How does an antibody grip a helical surface where greasy side chains lie among charged ones? That was the problem posed by this site on a MIP18 family-like domain-containing protein from the Parcubacteria group, whose isoleucines and valines invited burial while neighbouring glutamates and lysines needed polar partners or water.

The target sequence was: MLQLSDLLSRFKGISNTEKIKKEVAGQEITTIIGVPVTYQQIAISKNTLILKVQPIIKSEVMLKKEELLQKIKNIPGLEHITSIQ

The starting antibody Fv was: VH: DVQLQESGPSLVKPSQTLSLTCSVTGDSVSSDGWSWIRKFPGNRLEYMGYVAIFGKPVYNPSLKSRISITRDTSKNQYYLDLNSVTTEDTATYYCANARGRYWGQGTLVTVSA VL: DIVLTQSPATLSVTPGNSVSLSCRASQSVDIFLHWYQQKSHESPRLLIKYAYMSLSGIPSRFRGRGRGTRFRLSINSVETEDFGMYFCQQFNQHPFTFGGGTKLEIK

Folding the sequences together gives this model.
């Protein structure tokens, strides 16, 4: 698994590294669930990933929470995530 | 580790339905998104579509009226059905997880009278 | 559909020399571009994701760069095991599309 520091060093000249992390996370999650998730809909609080999505999508996420967490831990910068809200 | 294996006919007649199976080991078919990709003679690759973790399919619009991707959690398999095939559907078909990390070995399907 | 144009179609190189492969998108795909390697009789192998990120186990001689519409894959000091096809793939929007490929062959 690539470390986040390696990713950030390759994006030299990019103005917002936190935005890049959320863009990558958003695209990974979008592909897994088949519903668009933008960087603005993602917040990270300690070990928790917060998805700002419509209630019906949130319900499906929570039904598949454990499966999603296993896939999310393989996303660079999210290896420490243990919960989804 | 995750492994994928395509199975199905190697020869299909024009106008018939091409049906392929991907058998998944090392992960649950209900725990990821799963895709079909094909490679035509001449090395052109086409992303046909995938079924997302929630069960929703996402199809290439060029195939929308002909394609179906479904899954069976009890067999840990997912499927491609491509209707009304022509010789232009001759290709090597690959199953893969939707993010492209794990691929099957590919299976050549020839469409010929 | 987003068209990815790879050039050159064929690149002949002597092992030990360095090469750079080009992928140009018909519209911006931001960083949402993968590079795959495919050797004869094998499945595609994901080398680089998000334009820059090498997967674990990929030799450091493979480097990706670019954003938007212009992308490159560099291979420093090409080894004999590197010969084969290289494809770029965008996943910015559906349908996901592939480039036509660059064949890397021994000179």
């Amino acid at each position: 698994m690539l470390q986040l520091s390696d990713l950030l060093s390759r994006f030299k000249g990019i103005s917002n590294t936190e935005k890049i992390k959320k863009e990558v996370a958003g695209q990974e999650i979008t592909t897994i669930i088949g519903v668009p998730v933008t960087y603005q809909q993602i917040a990270i609080s300690k070990n928790t990933l917060i998805l700002k999505v419509q209630p019906i999508i949130k319900s499906e996420v929570m039904l598949k929470k454990e499966e999603l967490l296993q896939k999310i831990k393989n996303i660079p910068g999210l290896e420490h995530i243990t919960s989804i809200q | 580790d995750v492994q994928l294996q395509e199975s199905g006919p190697s020869l299909v007649k024009p106008s018939q339905t091409l049906s392929l199976t991907c058998s998944v080991t090392g992960d649950s078919v209900s725990s990821d998104g799963w895709s079909w990709i094909r490679k035509f003679p001449g090395n052109r690759l086409e992303y046909m579509g995938y079924v997302a973790i929630f069960g929703k399919p996402v199809y290439n619009p060029s195939l929308k009226s002909r394609i179906s991707i479904t899954r069976d959690t009890s067999k840990n398999q997912y499927y491609l059905d491509l209707n009304s095939v022509t010789t232009e559907d001759t290709a090597t078909y690959y199953c893969a997880n939707a993010r492209g990390r794990y691929w099957g070995q590919g299976t050549l399907v020839t469409v010929s009278a | 559909d987003i068209v990815l144009t790879q050039s050159p179609a064929t690149l002949s190189v002597t092992p030990g020399n360095s090469v750079s492969l080009s992928c140009r998108a018909s519209q911006s795909v931001d960083i949402f571009l993968h590079w795959y390697q495919q050797k004869s009789h094998e499945s595609p192998r994901l080398l680089i994701k998000y334009a820059y990120m090498s997967l674990s186990g990929i030799p450091s001689r493979f480097r990706g760069r670019g954003r938007g519409t212009r992308f490159r894959l560099s291979i420093n000091s090409v080894e004999t095991e590197d010969f084969g096809m290289y494809f770029c793939q965008q996943f910015n929007q559906h349908p996901f599309t592939f480039g036509g490929g660059t064949k890397l062959e021994i000179k």

I'll mark heavy-chain residues H: and light-chain residues L:, numbered sequentially along each chain; unprefixed residues are the target's. Every structure and binding effect here was computed and would need confirming by experiment. Each round was compared with the best design so far, the reference.

We began with leucine in place of H:Phe54, in CDR-H2, which per the model probably lowered affinity. The ring had rested against Ile33, Glu60, Val61 and Lys64. Leucine kept the others but lost Val61, suggesting that it filled this patch less well. We kept phenylalanine.

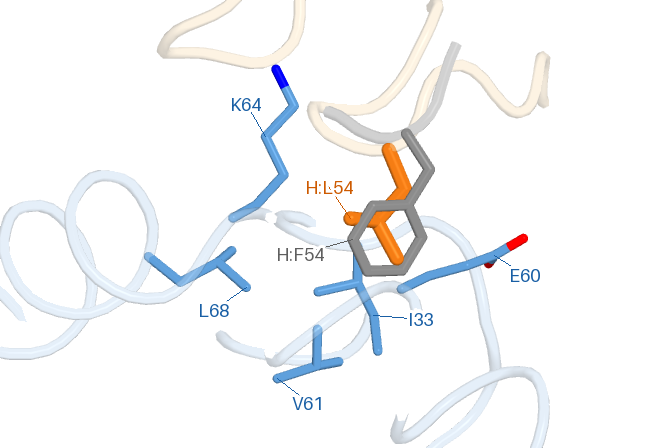
Leucine in place of H:Phe54 near Ile33, Glu60, Val61, Lys64 and Leu68, with the old side chain gray, the new one orange and target residues blue. Each close-up shows one of several predicted models, with close polar atoms joined by dashes; the description keeps to bonds found in a majority of the models.

Next came valine in place of L:Leu55 with tryptophan in place of L:Phe96, together a predicted improvement over the reference. Position 55, in CDR-L2, had no lasting target contact either way. In CDR-L3, phenylalanine had only grazed Thr31, whereas the larger indole packed against it. Elsewhere, H:Asp32 lost its salt bridge to Lys71 and L:Lys49 gained a hydrogen bond to the Asn74 backbone. This round could not apportion the credit, and both replacements entered the reference.

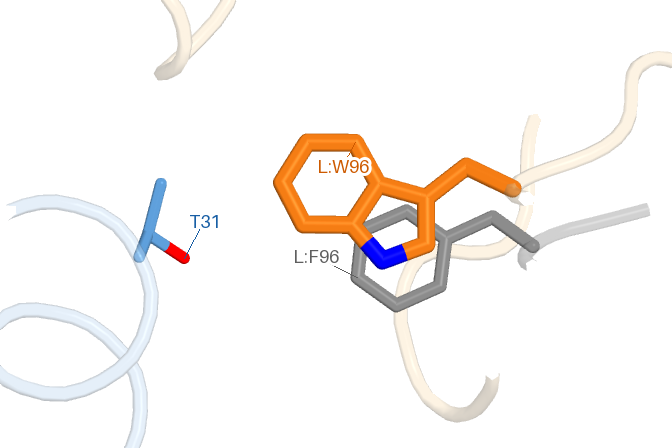
Tryptophan in place of L:Phe96, beside Thr31.

Between the reference and a variant with tryptophan in place of H:Ile53 and serine in place of L:Phe32, the better predicted binder was the reference, by far. The isoleucine, in CDR-H2, had made a backbone-to-backbone hydrogen bond with Ile32 while nestling against Ile32, Ile33 and Lys64. The CDR-L1 phenylalanine had covered Glu23 and Gln27. The variant could not be placed reliably, so crowding at one site and lost packing at the other remained guesses.

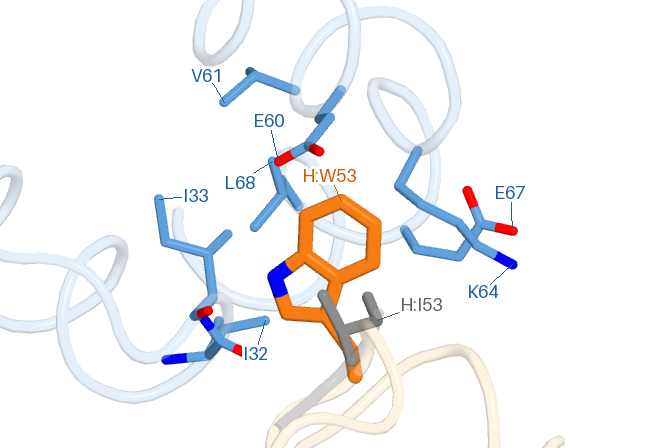
Tryptophan in place of H:Ile53, laid onto the reference pose, with Ile32, Ile33, Lys64 and nearby target residues.

Tryptophan in place of L:Tyr50, in CDR-L2, made for a far worse binder in the prediction. Tyrosine had lain across Val24, Gln27 and Glu28, hydrogen-bonding to both the side chain and backbone of Glu28. Tryptophan lost those bonds and Gln27, reached Ile75 and Pro76, and the pose shifted. I inferred that extra bulk could not substitute for a well-placed hydroxyl.

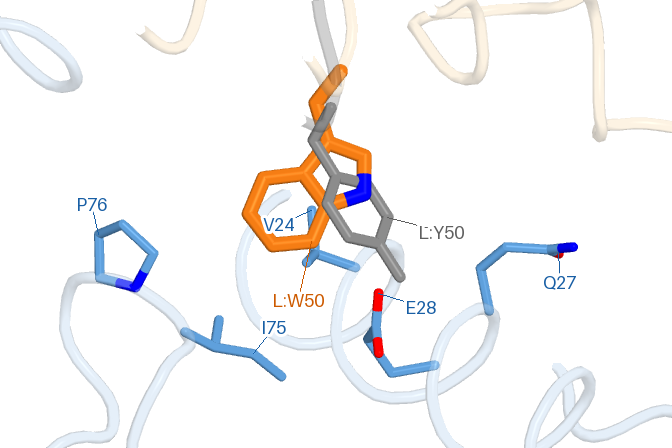
Tryptophan in place of L:Tyr50, among Val24, Gln27, Glu28, Ile75 and Pro76.

With arginine in place of L:Ser54, binding was predicted to be comparable. This CDR-L2 serine had merely brushed Pro76, and arginine found no steady partner, so its charge apparently had little to offer. The reference stood.

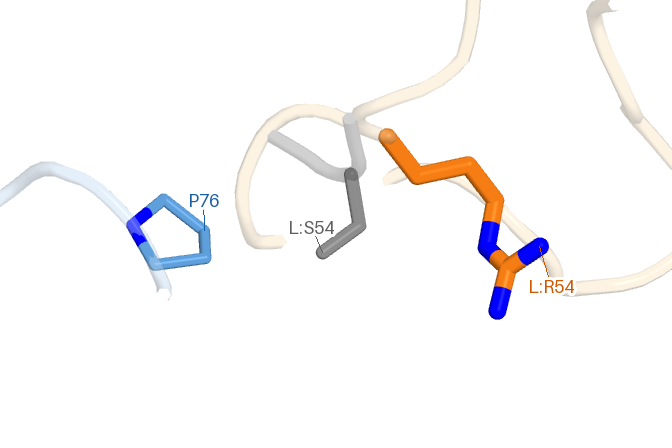
Arginine in place of L:Ser54, near Pro76.

Tyrosine in place of H:Arg99, combined with histidine in place of L:Tyr50, gave a large computed loss in affinity. The CDR-H3 arginine had formed a salt bridge with Glu28 and packed along Glu28, Thr31, Ile32 and Lys71. Both of these partners of Glu28 thus changed at once, a plausible cause, but no trustworthy pose emerged and neither replacement could be blamed alone.

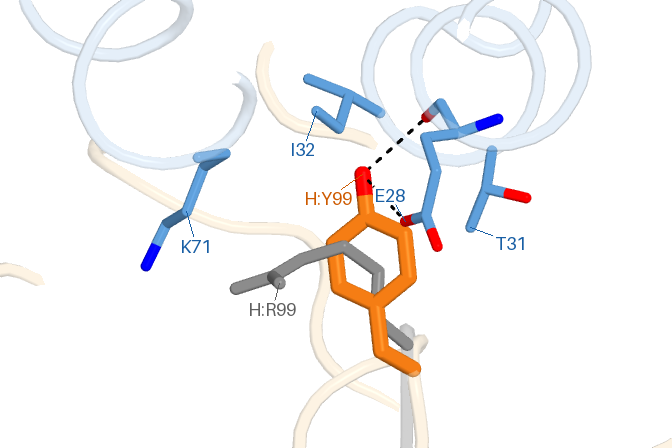
Tyrosine in place of H:Arg99, with Glu28, Thr31, Ile32 and Lys71.

Per the model, leucine in place of L:Tyr52 probably did not alter affinity. This CDR-L2 tyrosine had only skimmed Ile20, and leucine made no persistent contact, as one might expect at the edge of an interface. Tyrosine stayed.

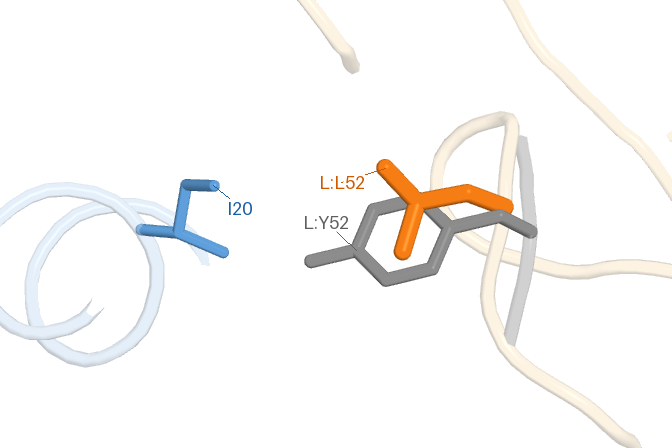
Leucine in place of L:Tyr52, near Ile20.

In terms of predicted binding, tyrosine in place of L:Asp30 was an improvement. This CDR-L1 aspartate had sat close to Glu23, acid against acid. Tyrosine packed against that glutamate and hydrogen-bonded to it. Trading repulsion for a favorable contact seemingly outweighed the loss of the salt bridge between L:Arg67 and Glu23, and this became the reference.

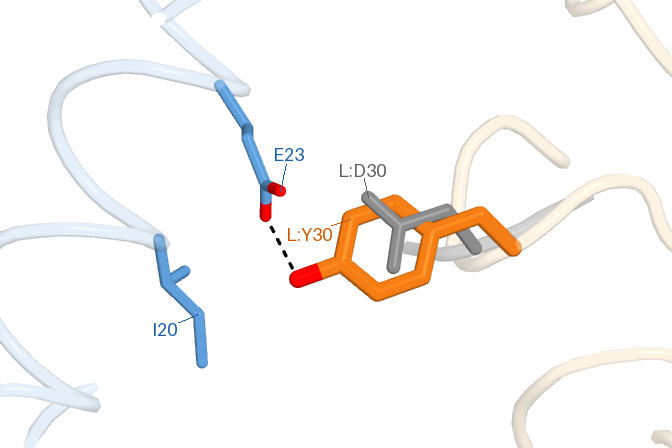
Tyrosine in place of L:Asp30, with Ile20 and Glu23.

Of the reference and the variant with arginine in place of L:Phe91, the better modelled binder was the variant. This CDR-L3 position kept its backbone hydrogen bond to Gln27 but lost its packing there, so the local contacts did not explain the gain. Farther off, H:Ile53 reached Leu68, and H:Arg99 exchanged a like-charge encounter with Lys71 for a hydrogen bond to its backbone. The benefit may have been indirect. We carried the arginine forward.

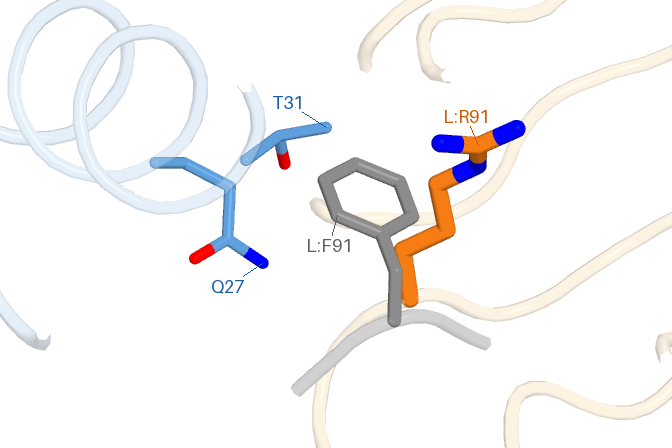
Arginine in place of L:Phe91, with Gln27 and Thr31.

Alanine in place of H:Gly33, with glutamine in place of H:Gly100, made for an essentially unchanged binder in the prediction. The new methyl group in CDR-H1 touched Ile32, which glycine had not, while position 100 in CDR-H3 stayed clear of the target. H:Arg99 lost its bond to the Lys71 backbone, perhaps offsetting the added packing. Neither replacement was kept.

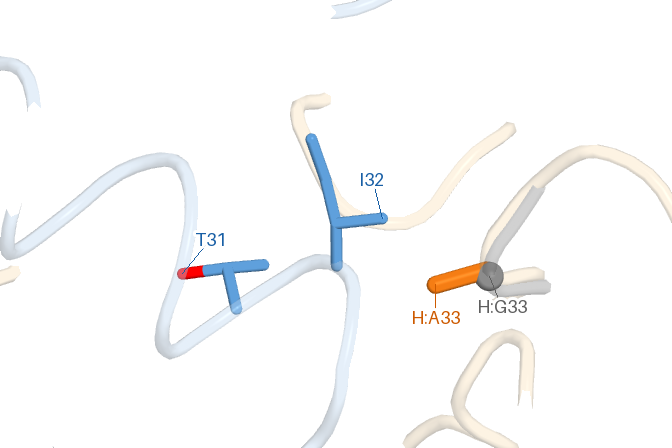
Alanine in place of H:Gly33, with Thr31 and Ile32.

When alanine in place of H:Gly33 was paired with threonine in place of H:Pro57, expected binding was comparable. Alanine again met Ile32, H:Arg99 again lost that bond, and neither proline nor threonine engaged the target from CDR-H2. The repetition suggested that alanine caused the trade, and the reference stayed as it was.

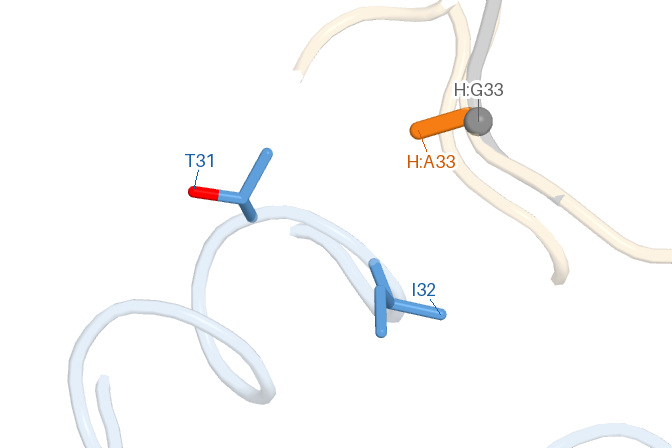
Alanine in place of H:Gly33 in this pairing, beside Thr31 and Ile32.

Leucine in place of H:Tyr50, with arginine in place of L:Tyr50, brought a large predicted loss in affinity. The heavy-chain tyrosine, in CDR-H2, had leaned on Thr31 and hydrogen-bonded to its backbone, a bond leucine's side chain cannot make. Arginine might look a natural partner for Glu28, but it lacks the ring that had covered Val24 and Gln27. With no dependable pose, I could not separate the effects.

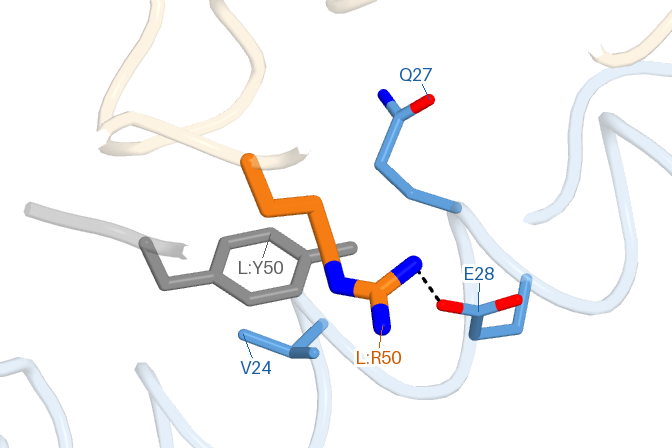
Arginine in place of L:Tyr50, with Val24, Gln27 and Glu28.

Per the model, arginine in place of H:Asp27 together with leucine in place of L:Phe32 probably lowered affinity. The CDR-H1 aspartate had formed a salt bridge with Lys71; arginine held no steady contact, and neighbouring loop contacts rearranged. Leucine still packed against Glu23 and Gln27. The charge reversal was therefore the likelier culprit, although it was not tested alone.

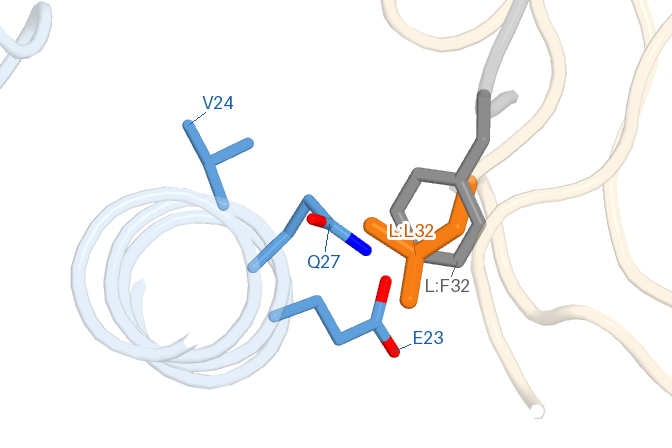
Leucine in place of L:Phe32, with Glu23, Val24 and Gln27.

Threonine in place of H:Pro57 plus glutamine in place of H:Gly100 was neither a gain nor a loss in predicted binding. Neither position engaged the target before or after, which probably explained the indifference. We retained the reference.

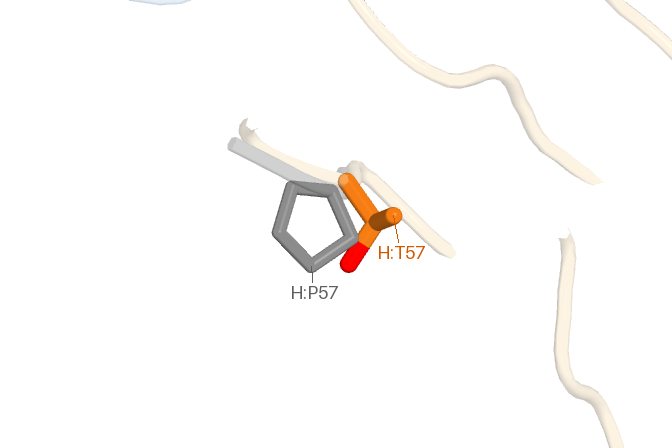
Threonine in place of H:Pro57, with no target residue close enough to draw.

Between the reference and the variant with phenylalanine in place of L:Trp96, the prediction favored neither. Packing against Thr31 dwindled to a light touch, without evident cost. Tryptophan stayed, but this reversal cautioned against crediting it with the earlier gain. L:Val55 might have contributed, though the surrounding design had since changed.

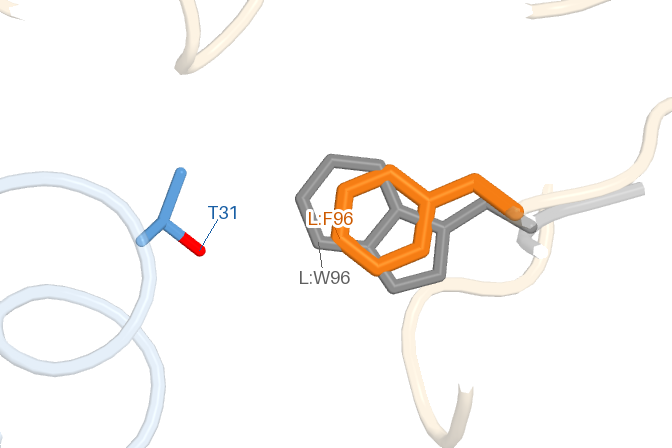
Phenylalanine in place of L:Trp96, beside Thr31.

Serine in place of H:Asp32, in CDR-H1, made for a worse predicted binder. Aspartate had packed against Lys71, and serine hydrogen-bonded to it instead, while H:Arg99 lost Thr31 and L:Lys49 lost Pro76. A neutral hydrogen bond apparently did not make up for the lost packing and the missing negative charge near the lysine.

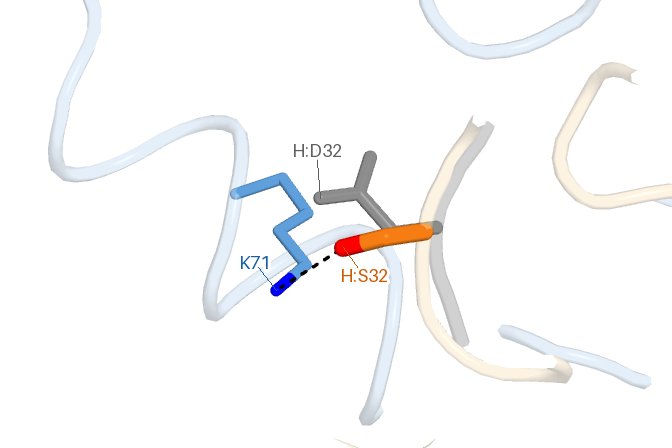
Serine in place of H:Asp32, beside Lys71.

The best design overall therefore carried L:Tyr30, L:Val55, L:Arg91 and L:Trp96, with the heavy chain unchanged. It had a confidently modelled interface and was predicted to bind far better than the start.

Its sequence was: VH: DVQLQESGPSLVKPSQTLSLTCSVTGDSVSSDGWSWIRKFPGNRLEYMGYVAIFGKPVYNPSLKSRISITRDTSKNQYYLDLNSVTTEDTATYYCANARGRYWGQGTLVTVSA VL: DIVLTQSPATLSVTPGNSVSLSCRASQSVYIFLHWYQQKSHESPRLLIKYAYMSVSGIPSRFRGRGRGTRFRLSINSVETEDFGMYFCQQRNQHPWTFGGGTKLEIK

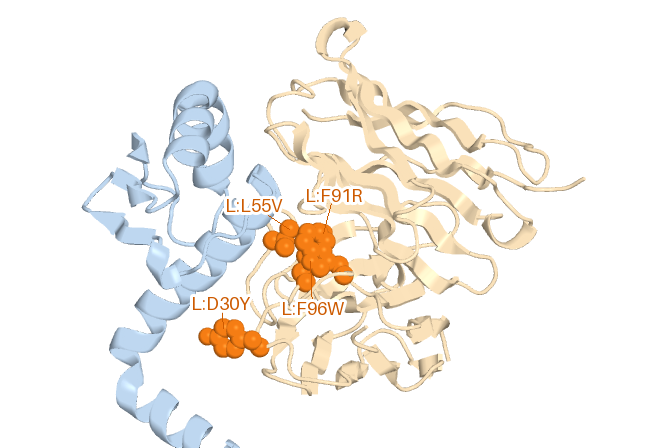
The final complex, with the target pale blue, the binder pale orange and side chains differing from the start shown as orange spheres.

So what did this target want? The predictions favored hydrophobic cover around Ile32, Ile33 and Val61, supplied by H:Ile53 and an aromatic ring at H:54. They favored tyrosine at L:50, offering a ring to Val24 and Gln27 and a hydroxyl to Glu28; every variant that replaced it fared far worse. H:Arg99 paired with Glu28, H:Tyr50 held Thr31 and L:Phe32 covered Glu23 and Gln27, though these, like H:Ile53, were only changed in pairs.

Around the charges, the predictions favored tyrosine at L:30 facing Glu23 and aspartates at H:27 and H:32 near Lys71, the evidence being more direct for H:32. Arginine was preferred at L:91 for less obvious reasons, and either aromatic residue tried served at L:96. Replacements at the peripheral L:52, L:54, H:57 and H:100 made little difference. What the predictions argued against was facing a target charge with a like charge, trimming the ring at H:54, or giving up a well-placed hydrogen bond for bulk.